The surface that this nanobody covers on 2,4-dihydroxyhept-2-ene-1,7-dioic acid aldolase is made up of a loop bearing two glutamates, the neighbouring strands and one edge of a helix.

Target sequence: MAKSVSTVRTDHASRYLQQLCKHWSHRFEVEFNEAAGKVPFSPESSLGLAANATSLIMTLTVEKPEDLERMQAVVADHLKRFAFREELDIAWTADAANP

Starting nanobody: EVQLVESGGGLVQPGGSLRLSCAASGFSVSNYFMSWVRQAPGKGLEWIGTILPSGYEVYNPSLKSLVTISRDNSKNTLYLQMNSLRAEDTATYYCAAKGNLRTLREGPTKLYWGQGTTVTVSS

Here is the predicted structure of the unmutated complex.
């Protein structure tokens, strides 16, 4: 398993969280409210979301580390589609692997 | 009638540990987004973390190494475990409950708050 986190600065975090969750609710058993959500892509892969007034926090978990970059790109691309009125700085920090 | 009652606060020495409880009534904690939030004296609210109905947990990144959220559905109770406490962790700690947006047609969920429990970290 591999994890990465991105904290995206925006004043519209809750709106983007809800848009992402509503988009994927057609394919996955998404749970969300205005402040937090989870998109379960599979039993072993998910996107966690949290929103405050200044930031959208995205936590991406994938089963296979080699899929991490691909899934980061999928998530970032979808977020950018909803954020068409601003430029977002989306940077991912991988969690350290346990020994 | 929905109620959230926090307990377990008190005076603790730096480096100590404390577990806070939030007893819920009027709803099932397993069906709600359950959160811990704190407010230090003279400061704004700081979100600690949220446990989702599925059991998935999200945390404030600046606090995640210090805290663990859990729940006991059979007791309808939410917990916050805090370790290695420091003076800056002195605050009133609140639990909060917010519903799930299950469909595109559901409107904003109602937010419920407890009255808080006070933790003081001092030598």
């Amino acid at each position: 398993m591999a994890k990465s986190v991105s904290t995206v600065r925006t004043d519209h975090a809750s709106r983007y969280l809800q848009q992402l969750c509503k988009h994927w609710s057609h394919r996955f058993e998404v749970e969300f409210n205005e402040a937090a959500g989870k998109v379960p892509f599979s039993p072993e892969s998910s996107l966690g979301l949290a929103a405050n007034a200044t930031s959208l926090i995205m936590t991406l978990t994938v089963e296979k580390p080699e899929d991490l970059e691909r899934m980061q790109a999928v998530v970032a691309d979808h977020l950018k589609r909803f954020a068409f009125r601003e430029e977002l700085d989306i940077a991912w920090t991988a969690d350290a692997a346990n020994p | 009638e929905v109620q959230l009652v926090e307990s377990g606060g008190g005076l603790v020495q730096p480096g100590g540990s404390l577990r806070l409880s939030c007893a819920a009534s009027g709803f099932s904690v397993s069906n709600y987004f359950m959160s811990w939030v704190r407010q230090a004296p003279g400061k704004g609210l700081e979100w600690i973390g949220t446990i989702l109905p599925s059991g998935y947990e999200v945390y404030n990144p600046s606090l995640k190494s210090l805290v663990t959220i859990s729940r006991d559905n059979s007791k309808n109770t939410l917990y916050l475990q805090m370790n290695s406490l420091r003076a800056e962790d002195t605050a009133t700690y609140y639990c909060a409950a917010k519903g799930n947006l299950r469909t595109l047609r559901e409107g904003p969920t109602k937010l419920y708050w407890g009255q808080g429990t006070t933790v003081t970290v001092s030598s």

The structures and binding effects described here may be plausible, but all are computed and none is measured. Residues are numbered sequentially along each chain, with no antibody numbering scheme. Each round edits the template, meaning the best nanobody so far.

## Round 1: Two CDR3 side chains

What happens with K98→H and L101→M?

Result: The pair is predicted to be tolerated, with little change, and the template stays. H98 trades a salt bridge to target E34 for hydrogen bonds to N33 and E34. M101 keeps leucine's contacts and reaches target Q18. Elsewhere a salt bridge forms and a hydrogen bond goes, so gains and losses may cancel.

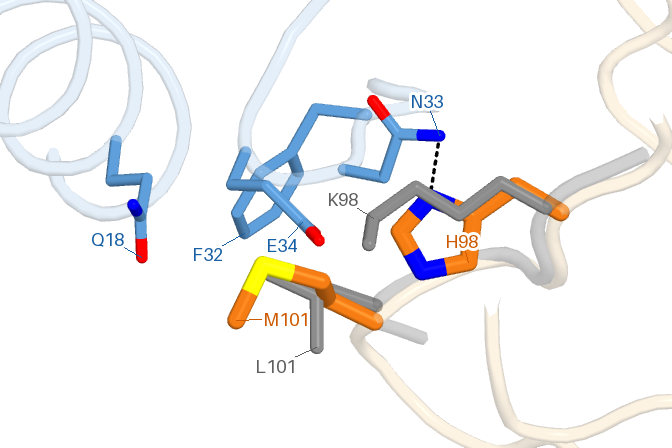
K98→H and L101→M beside target Q18 and F32–E34, with old side chains gray, new ones orange and target residues blue. Here and below, any dashes link polar atoms that lie close in one sampled model; the description keeps to bonds found in a majority of the models.

## Round 2: CDR1 and CDR2

How do the polar replacements F33→T and L52→H fare?

Result: A large predicted loss. In the template, F33 rests against target E31–N33 and A36, and L52 against target E31, G37 and K38. The variant cannot be placed reliably, perhaps because this hydrophobic cover is gone.

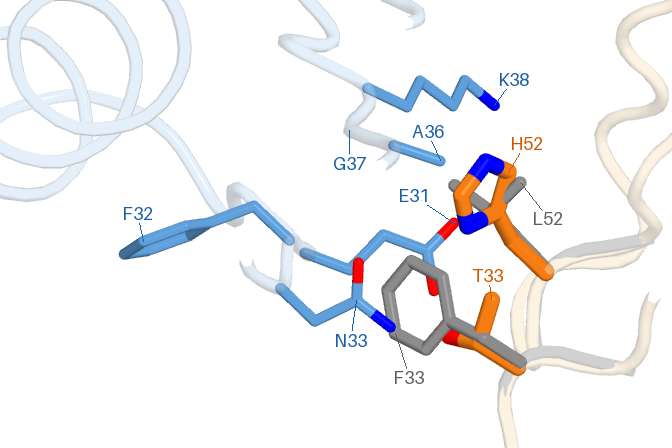
F33→T and L52→H, laid onto the template's pose, near target E31–N33 and A36–K38.

## Round 3: Position 101

What does L101→R do in CDR3?

Result: It is predicted to improve binding and enters the template. Arginine keeps the backbone hydrogen bond with target F32 while adding a hydrogen bond to Q18 and a salt bridge to E34. Its long stem and charged tip appear to suit this acidic loop. Binder K64 also pairs with target D95, and binder L104 reaches Q18.

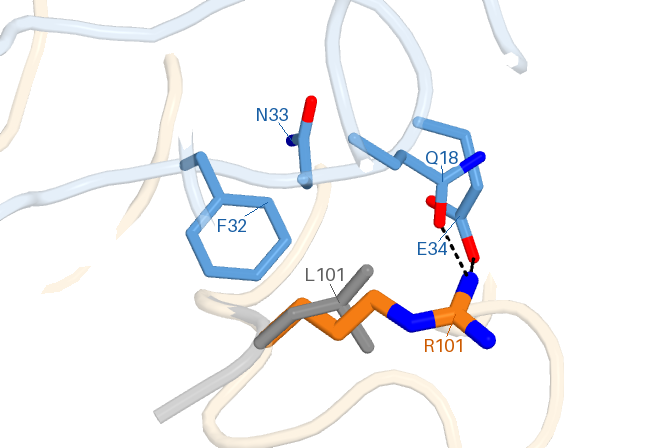
L101→R beside target Q18 and F32–E34.

## Round 4: Further along CDR3

What follows from L104→F with P108→A?

Result: The predicted effect is negative. L104 lies against Q18 and K22 on the target's helix, and P108 grazes target E34, but neither replacement holds a steady contact. Binder T109 also loses its hydrogen bonds to E34, suggesting that CDR3 shifts.

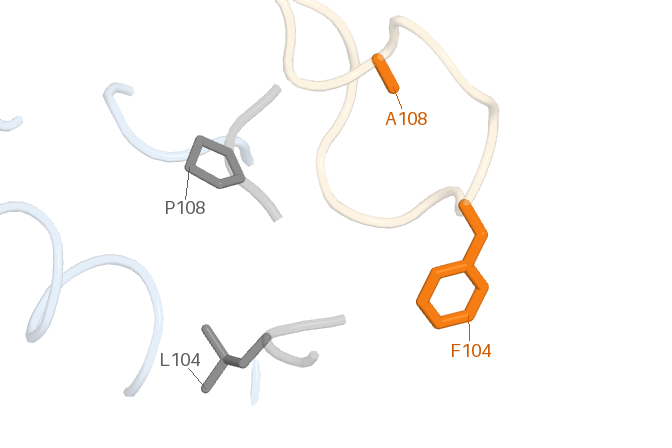
L104→F and P108→A, with the old binder laid onto the new pose.

## Round 5: A CDR2 proline

How does P53→H compare with the template?

Result: It is predicted to impair binding. Proline only brushes target E31, whereas H53 makes a backbone hydrogen bond to it. The contacts do not explain the loss.

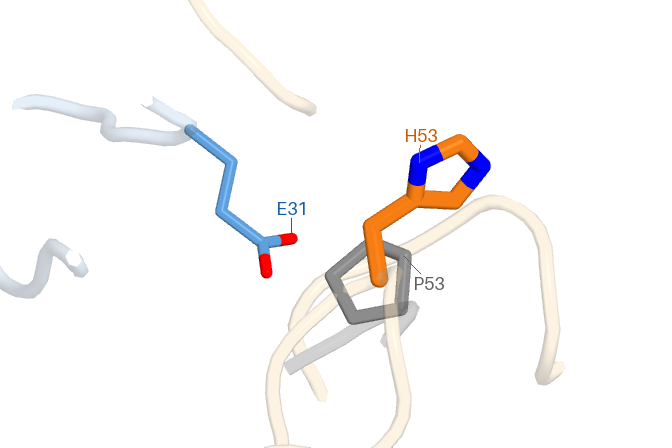
P53→H beside target E31.

## Round 6: Position 52

What is the effect of L52→Q in CDR2?

Result: The edit is predicted to be severely damaging. Glutamine hydrogen-bonds to target E31 but gives up leucine's fit against E31, G37 and K38. One polar bond seems a poor exchange for that packing.

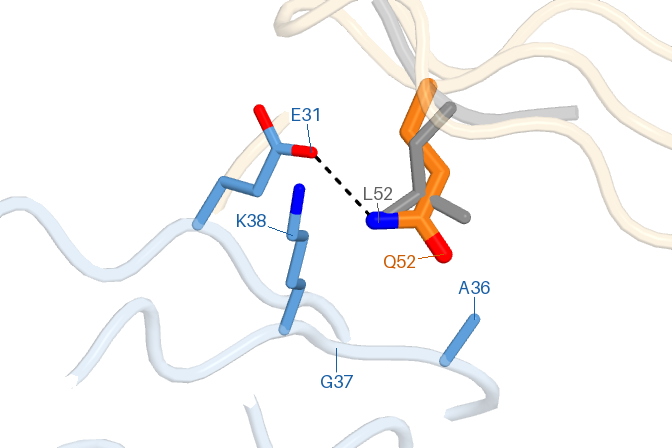
L52→Q beside target E31 and A36–K38.

## Round 7: Positions 53 and 101

What if P53→T in CDR2 accompanies R101→F in CDR3?

Result: A predicted loss. T53 gains hydrogen bonds to target E31. F101 still lies along the target loop but lacks arginine's bond to Q18 and salt bridge to E34, and binder L104 leaves the helix. Those losses may be responsible, though this pair alone cannot show it.

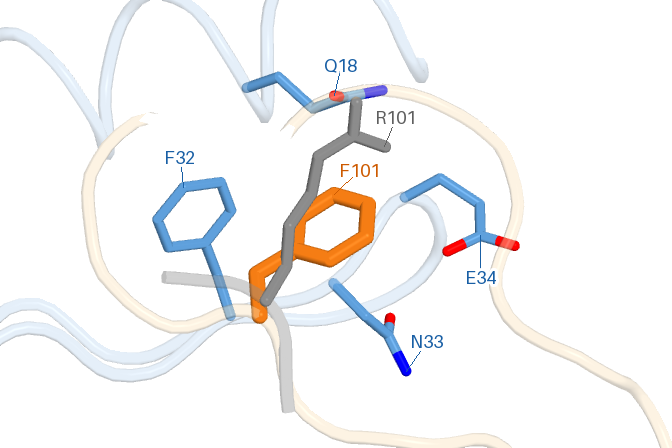
R101→F beside target Q18 and F32–E34.

## Round 8: Two CDR2 side chains

Where do L52→N and Y56→I lead?

Result: The predicted effect is strongly negative. The template's L52 covers target E31, G37 and K38, while its Y56 meets K38 and G48. No dependable pose emerges for the variant, possibly because both edits thin the packing over the strands.

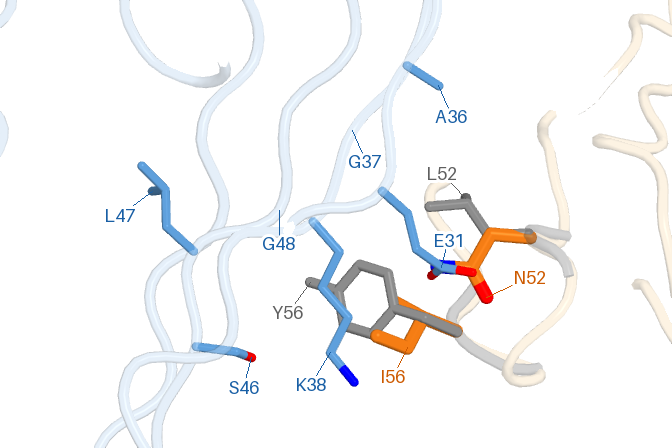
L52→N and Y56→I, laid onto the template's pose, near target E31, G37, K38 and G48.

## Round 9: Positions 53 and 98

How does P53→T fare alongside K98→L in CDR3?

Result: Together they are predicted to impair binding. T53 again bonds to target E31, but L98 touches only target N33, giving up lysine's packing and salt bridge with E34. The missing charge is a plausible cause.

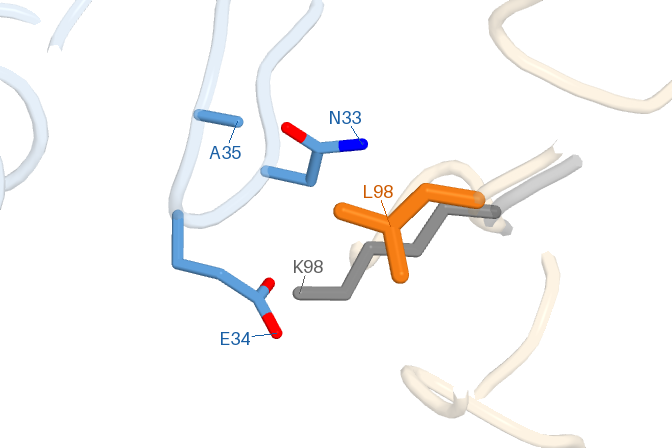
K98→L beside target N33, E34 and A35.

## Round 10: The CDR3 threonines

What comes of T103→Q and T109→H?

Result: The pair is predicted to be damaging. Q103 makes a new contact with target F32, while H109 loses threonine's hydrogen bonds to target E34. Binder L52 also parts from target K38, and binder K64 from target D95. The added contact apparently cannot compensate.

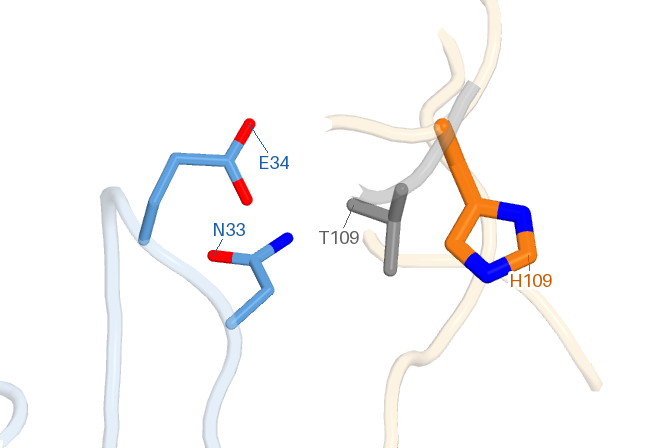
T109→H beside target N33 and E34.

## Round 11: Threonine at 53

What does P53→T do by itself?

Result: The predicted effect is neutral, and the template keeps proline. New hydrogen bonds to target E31 bring no evident benefit. This suggests that R101→F and K98→L account for the losses in rounds 7 and 9.

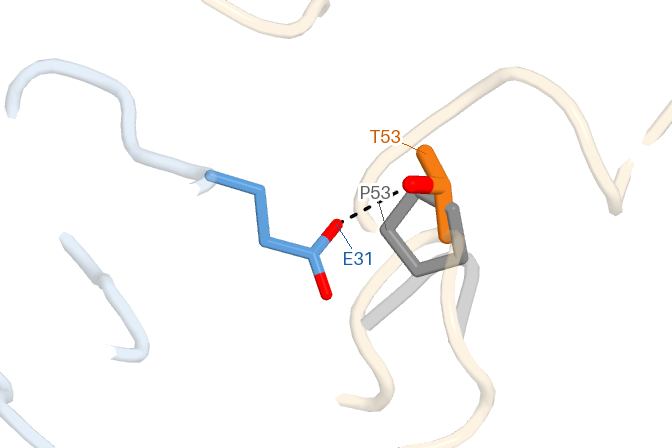
P53→T beside target E31.

## Round 12: One proline out, another in

How about P53→N in CDR2 with G107→P in CDR3?

Result: A predicted gain, and both edits join the template. N53 turns a glancing contact with target E31 into a backbone hydrogen bond, and binder K98 now touches target N33. Position 107 has no steady contact before or after, although proline might stiffen CDR3. The pair leaves each edit's share unclear.

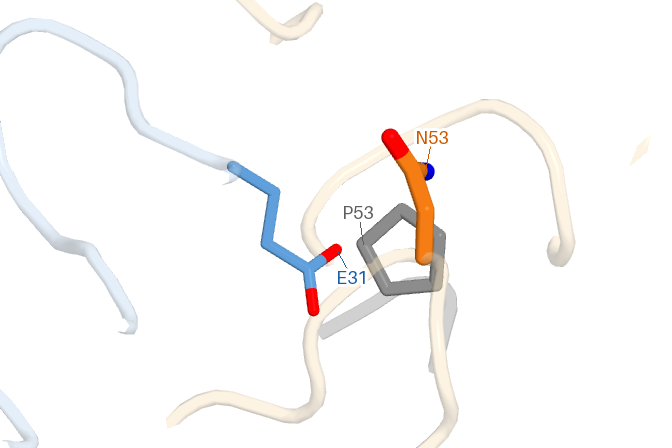
P53→N beside target E31.

## Round 13: Amide or hydroxyl

With P107 in place, what does N53→T change?

Result: Its predicted effect is negative. Threonine keeps the backbone hydrogen bond to target E31 and adds another, and binder N100 bonds to the backbone of target F32. Asparagine is favored in this setting for reasons the contacts do not reveal.

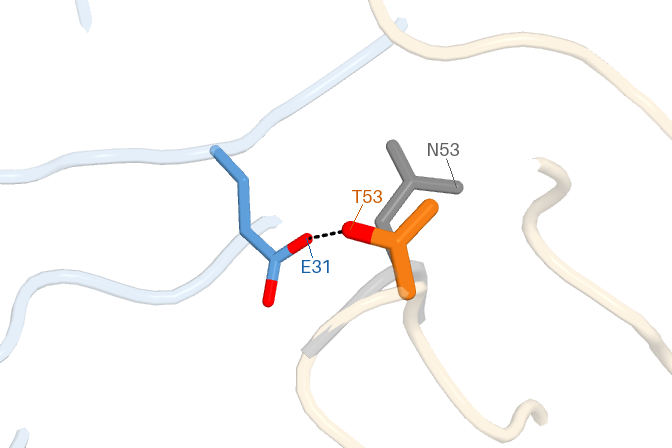
N53→T beside target E31.

## Round 14: Alanine in CDR2

What happens with L52→A?

Result: It is predicted to impair binding greatly. Alanine still touches target E31 but falls short of G37 and K38, although binder F33 now reaches G37. Taken with round 6, this suggests that the position needs both bulk and hydrophobicity.

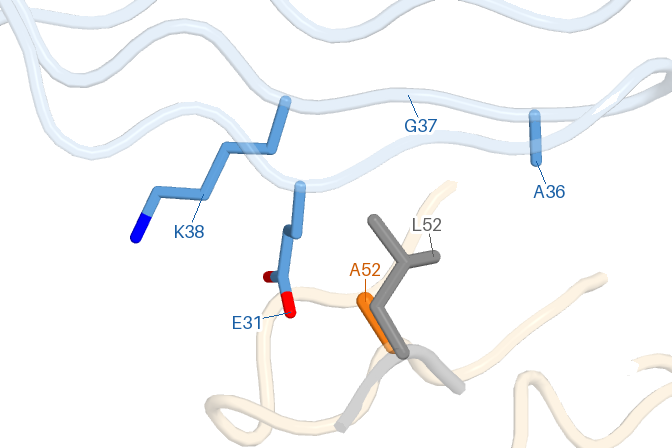
L52→A beside target E31 and A36–K38.

## Round 15: Positions 54 and 100

How do S54→P in CDR2 and N100→D in CDR3 fare?

Result: The predicted loss is large. In the template, S54 bonds to target E31 through backbone and side chain, while N100 skims target F32 and N33. The variant has no reliable pose. Proline cannot donate those bonds, and aspartate may be repelled by the acidic loop, so either could contribute.

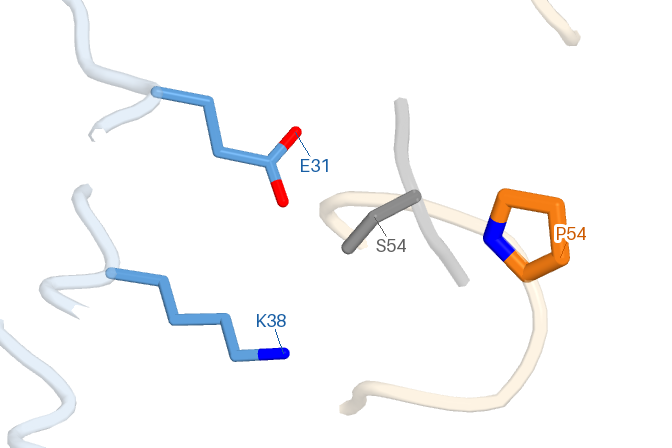
S54→P, laid onto the template's pose, near target E31 and K38.

## Round 16: Both ends of CDR3

What follows from K98→P with T109→S?

Result: They are predicted to be highly damaging. K98 and T109 both engage target E34, but neither replacement keeps a steady contact. Binder R101 loses its salt bridge to E34 too, which hints at a wider rearrangement of CDR3.

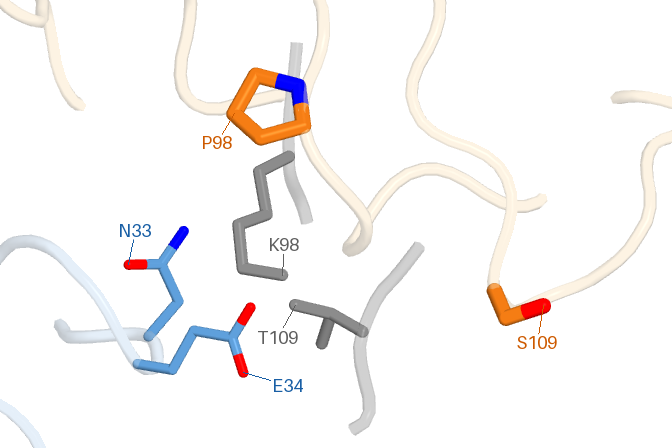
K98→P and T109→S beside target N33 and E34.

## Round 17: Back to 54 and 100

What about S54→N with N100→L?

Result: A predicted loss. N54 keeps the backbone bond to target E31 but replaces serine's side-chain bond with simple packing, and binder L52 loses touch with E31. L100, like asparagine, only skims the target. The contacts point toward position 54, though that edit is not isolated.

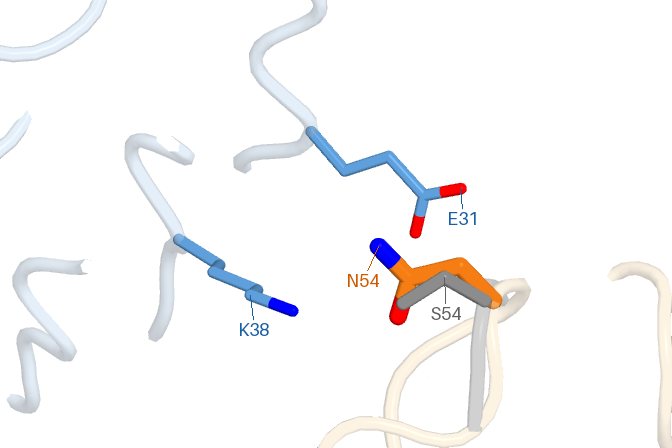
S54→N beside target E31 and K38.

## Round 18: Longer CDR3 side chains

What do K98→R and N100→Q do together?

Result: The pair is predicted to be advantageous and passes into the template. R98 retains the packing on target N33 and E34 and the salt bridge, though not lysine's backbone bond to N33. Q100 settles against target E31, and binder T109 adds packing on E34. Extra reach with unchanged charge may help, but neither edit can be credited alone.

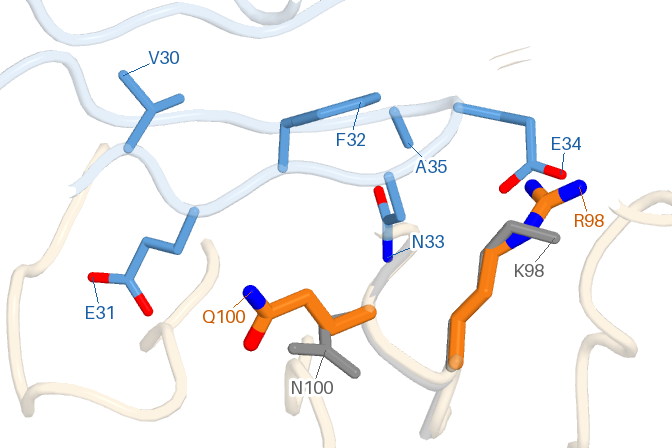
K98→R and N100→Q beside target V30–A35.

## Round 19: CDR1 and CDR3

How does the template respond to F33→K and R98→A?

Result: The predicted effect is strongly negative, and the template stands. The edits remove the ring covering target E31–N33 and A36, along with a salt bridge to E34. Either removal might explain why the variant finds no trustworthy pose.

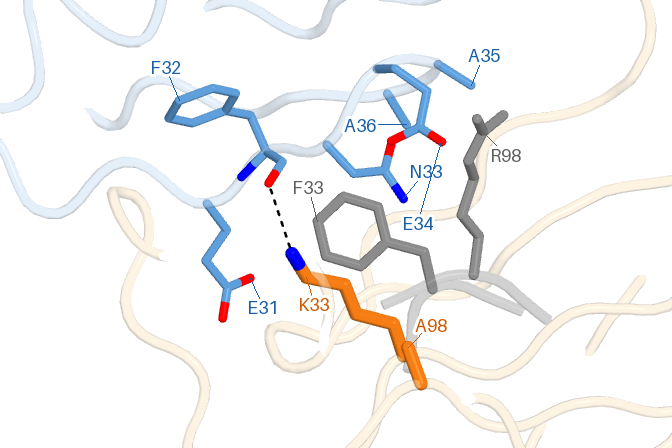
F33→K and R98→A, laid onto the template's pose, near target E31–A36.

## What this target wants

The best design is that of round 18, carrying P53→N, K98→R, N100→Q, L101→R and G107→P, with a large predicted gain over the start.

Final nanobody: EVQLVESGGGLVQPGGSLRLSCAASGFSVSNYFMSWVRQAPGKGLEWIGTILNSGYEVYNPSLKSLVTISRDNSKNTLYLQMNSLRAEDTATYYCAARGQRRTLREPPTKLYWGQGTTVTVSS

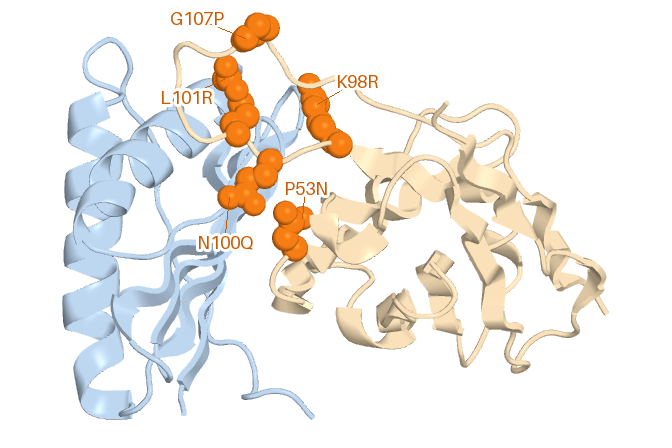
The whole final complex, with the target pale blue, the binder pale orange and side chains that differ from the start as orange spheres.

The predictions favor a binder that surrounds the target's E31–E34 loop. Around target E34, they favor long, positively charged side chains at binder positions 98 and 101, supported by hydrogen bonds from T109. Around target E31, they favor the binder's small, polar S54 and asparagine at 53, with Q100 alongside.

The preferred designs also keep hydrophobic cover: the binder's aromatic F33 over the loop, L52 and Y56 against the strands, and L104 against the helix. The case for L52 is clearest, since the others change only in pairs.

The predictions disfavor shrinking position 52 or making it polar, removing the positive charges near target E34, and edit pairs that put proline at 54 or 98. They also give little reason to chase hydrogen bonds for their own sake, especially at the cost of existing packing.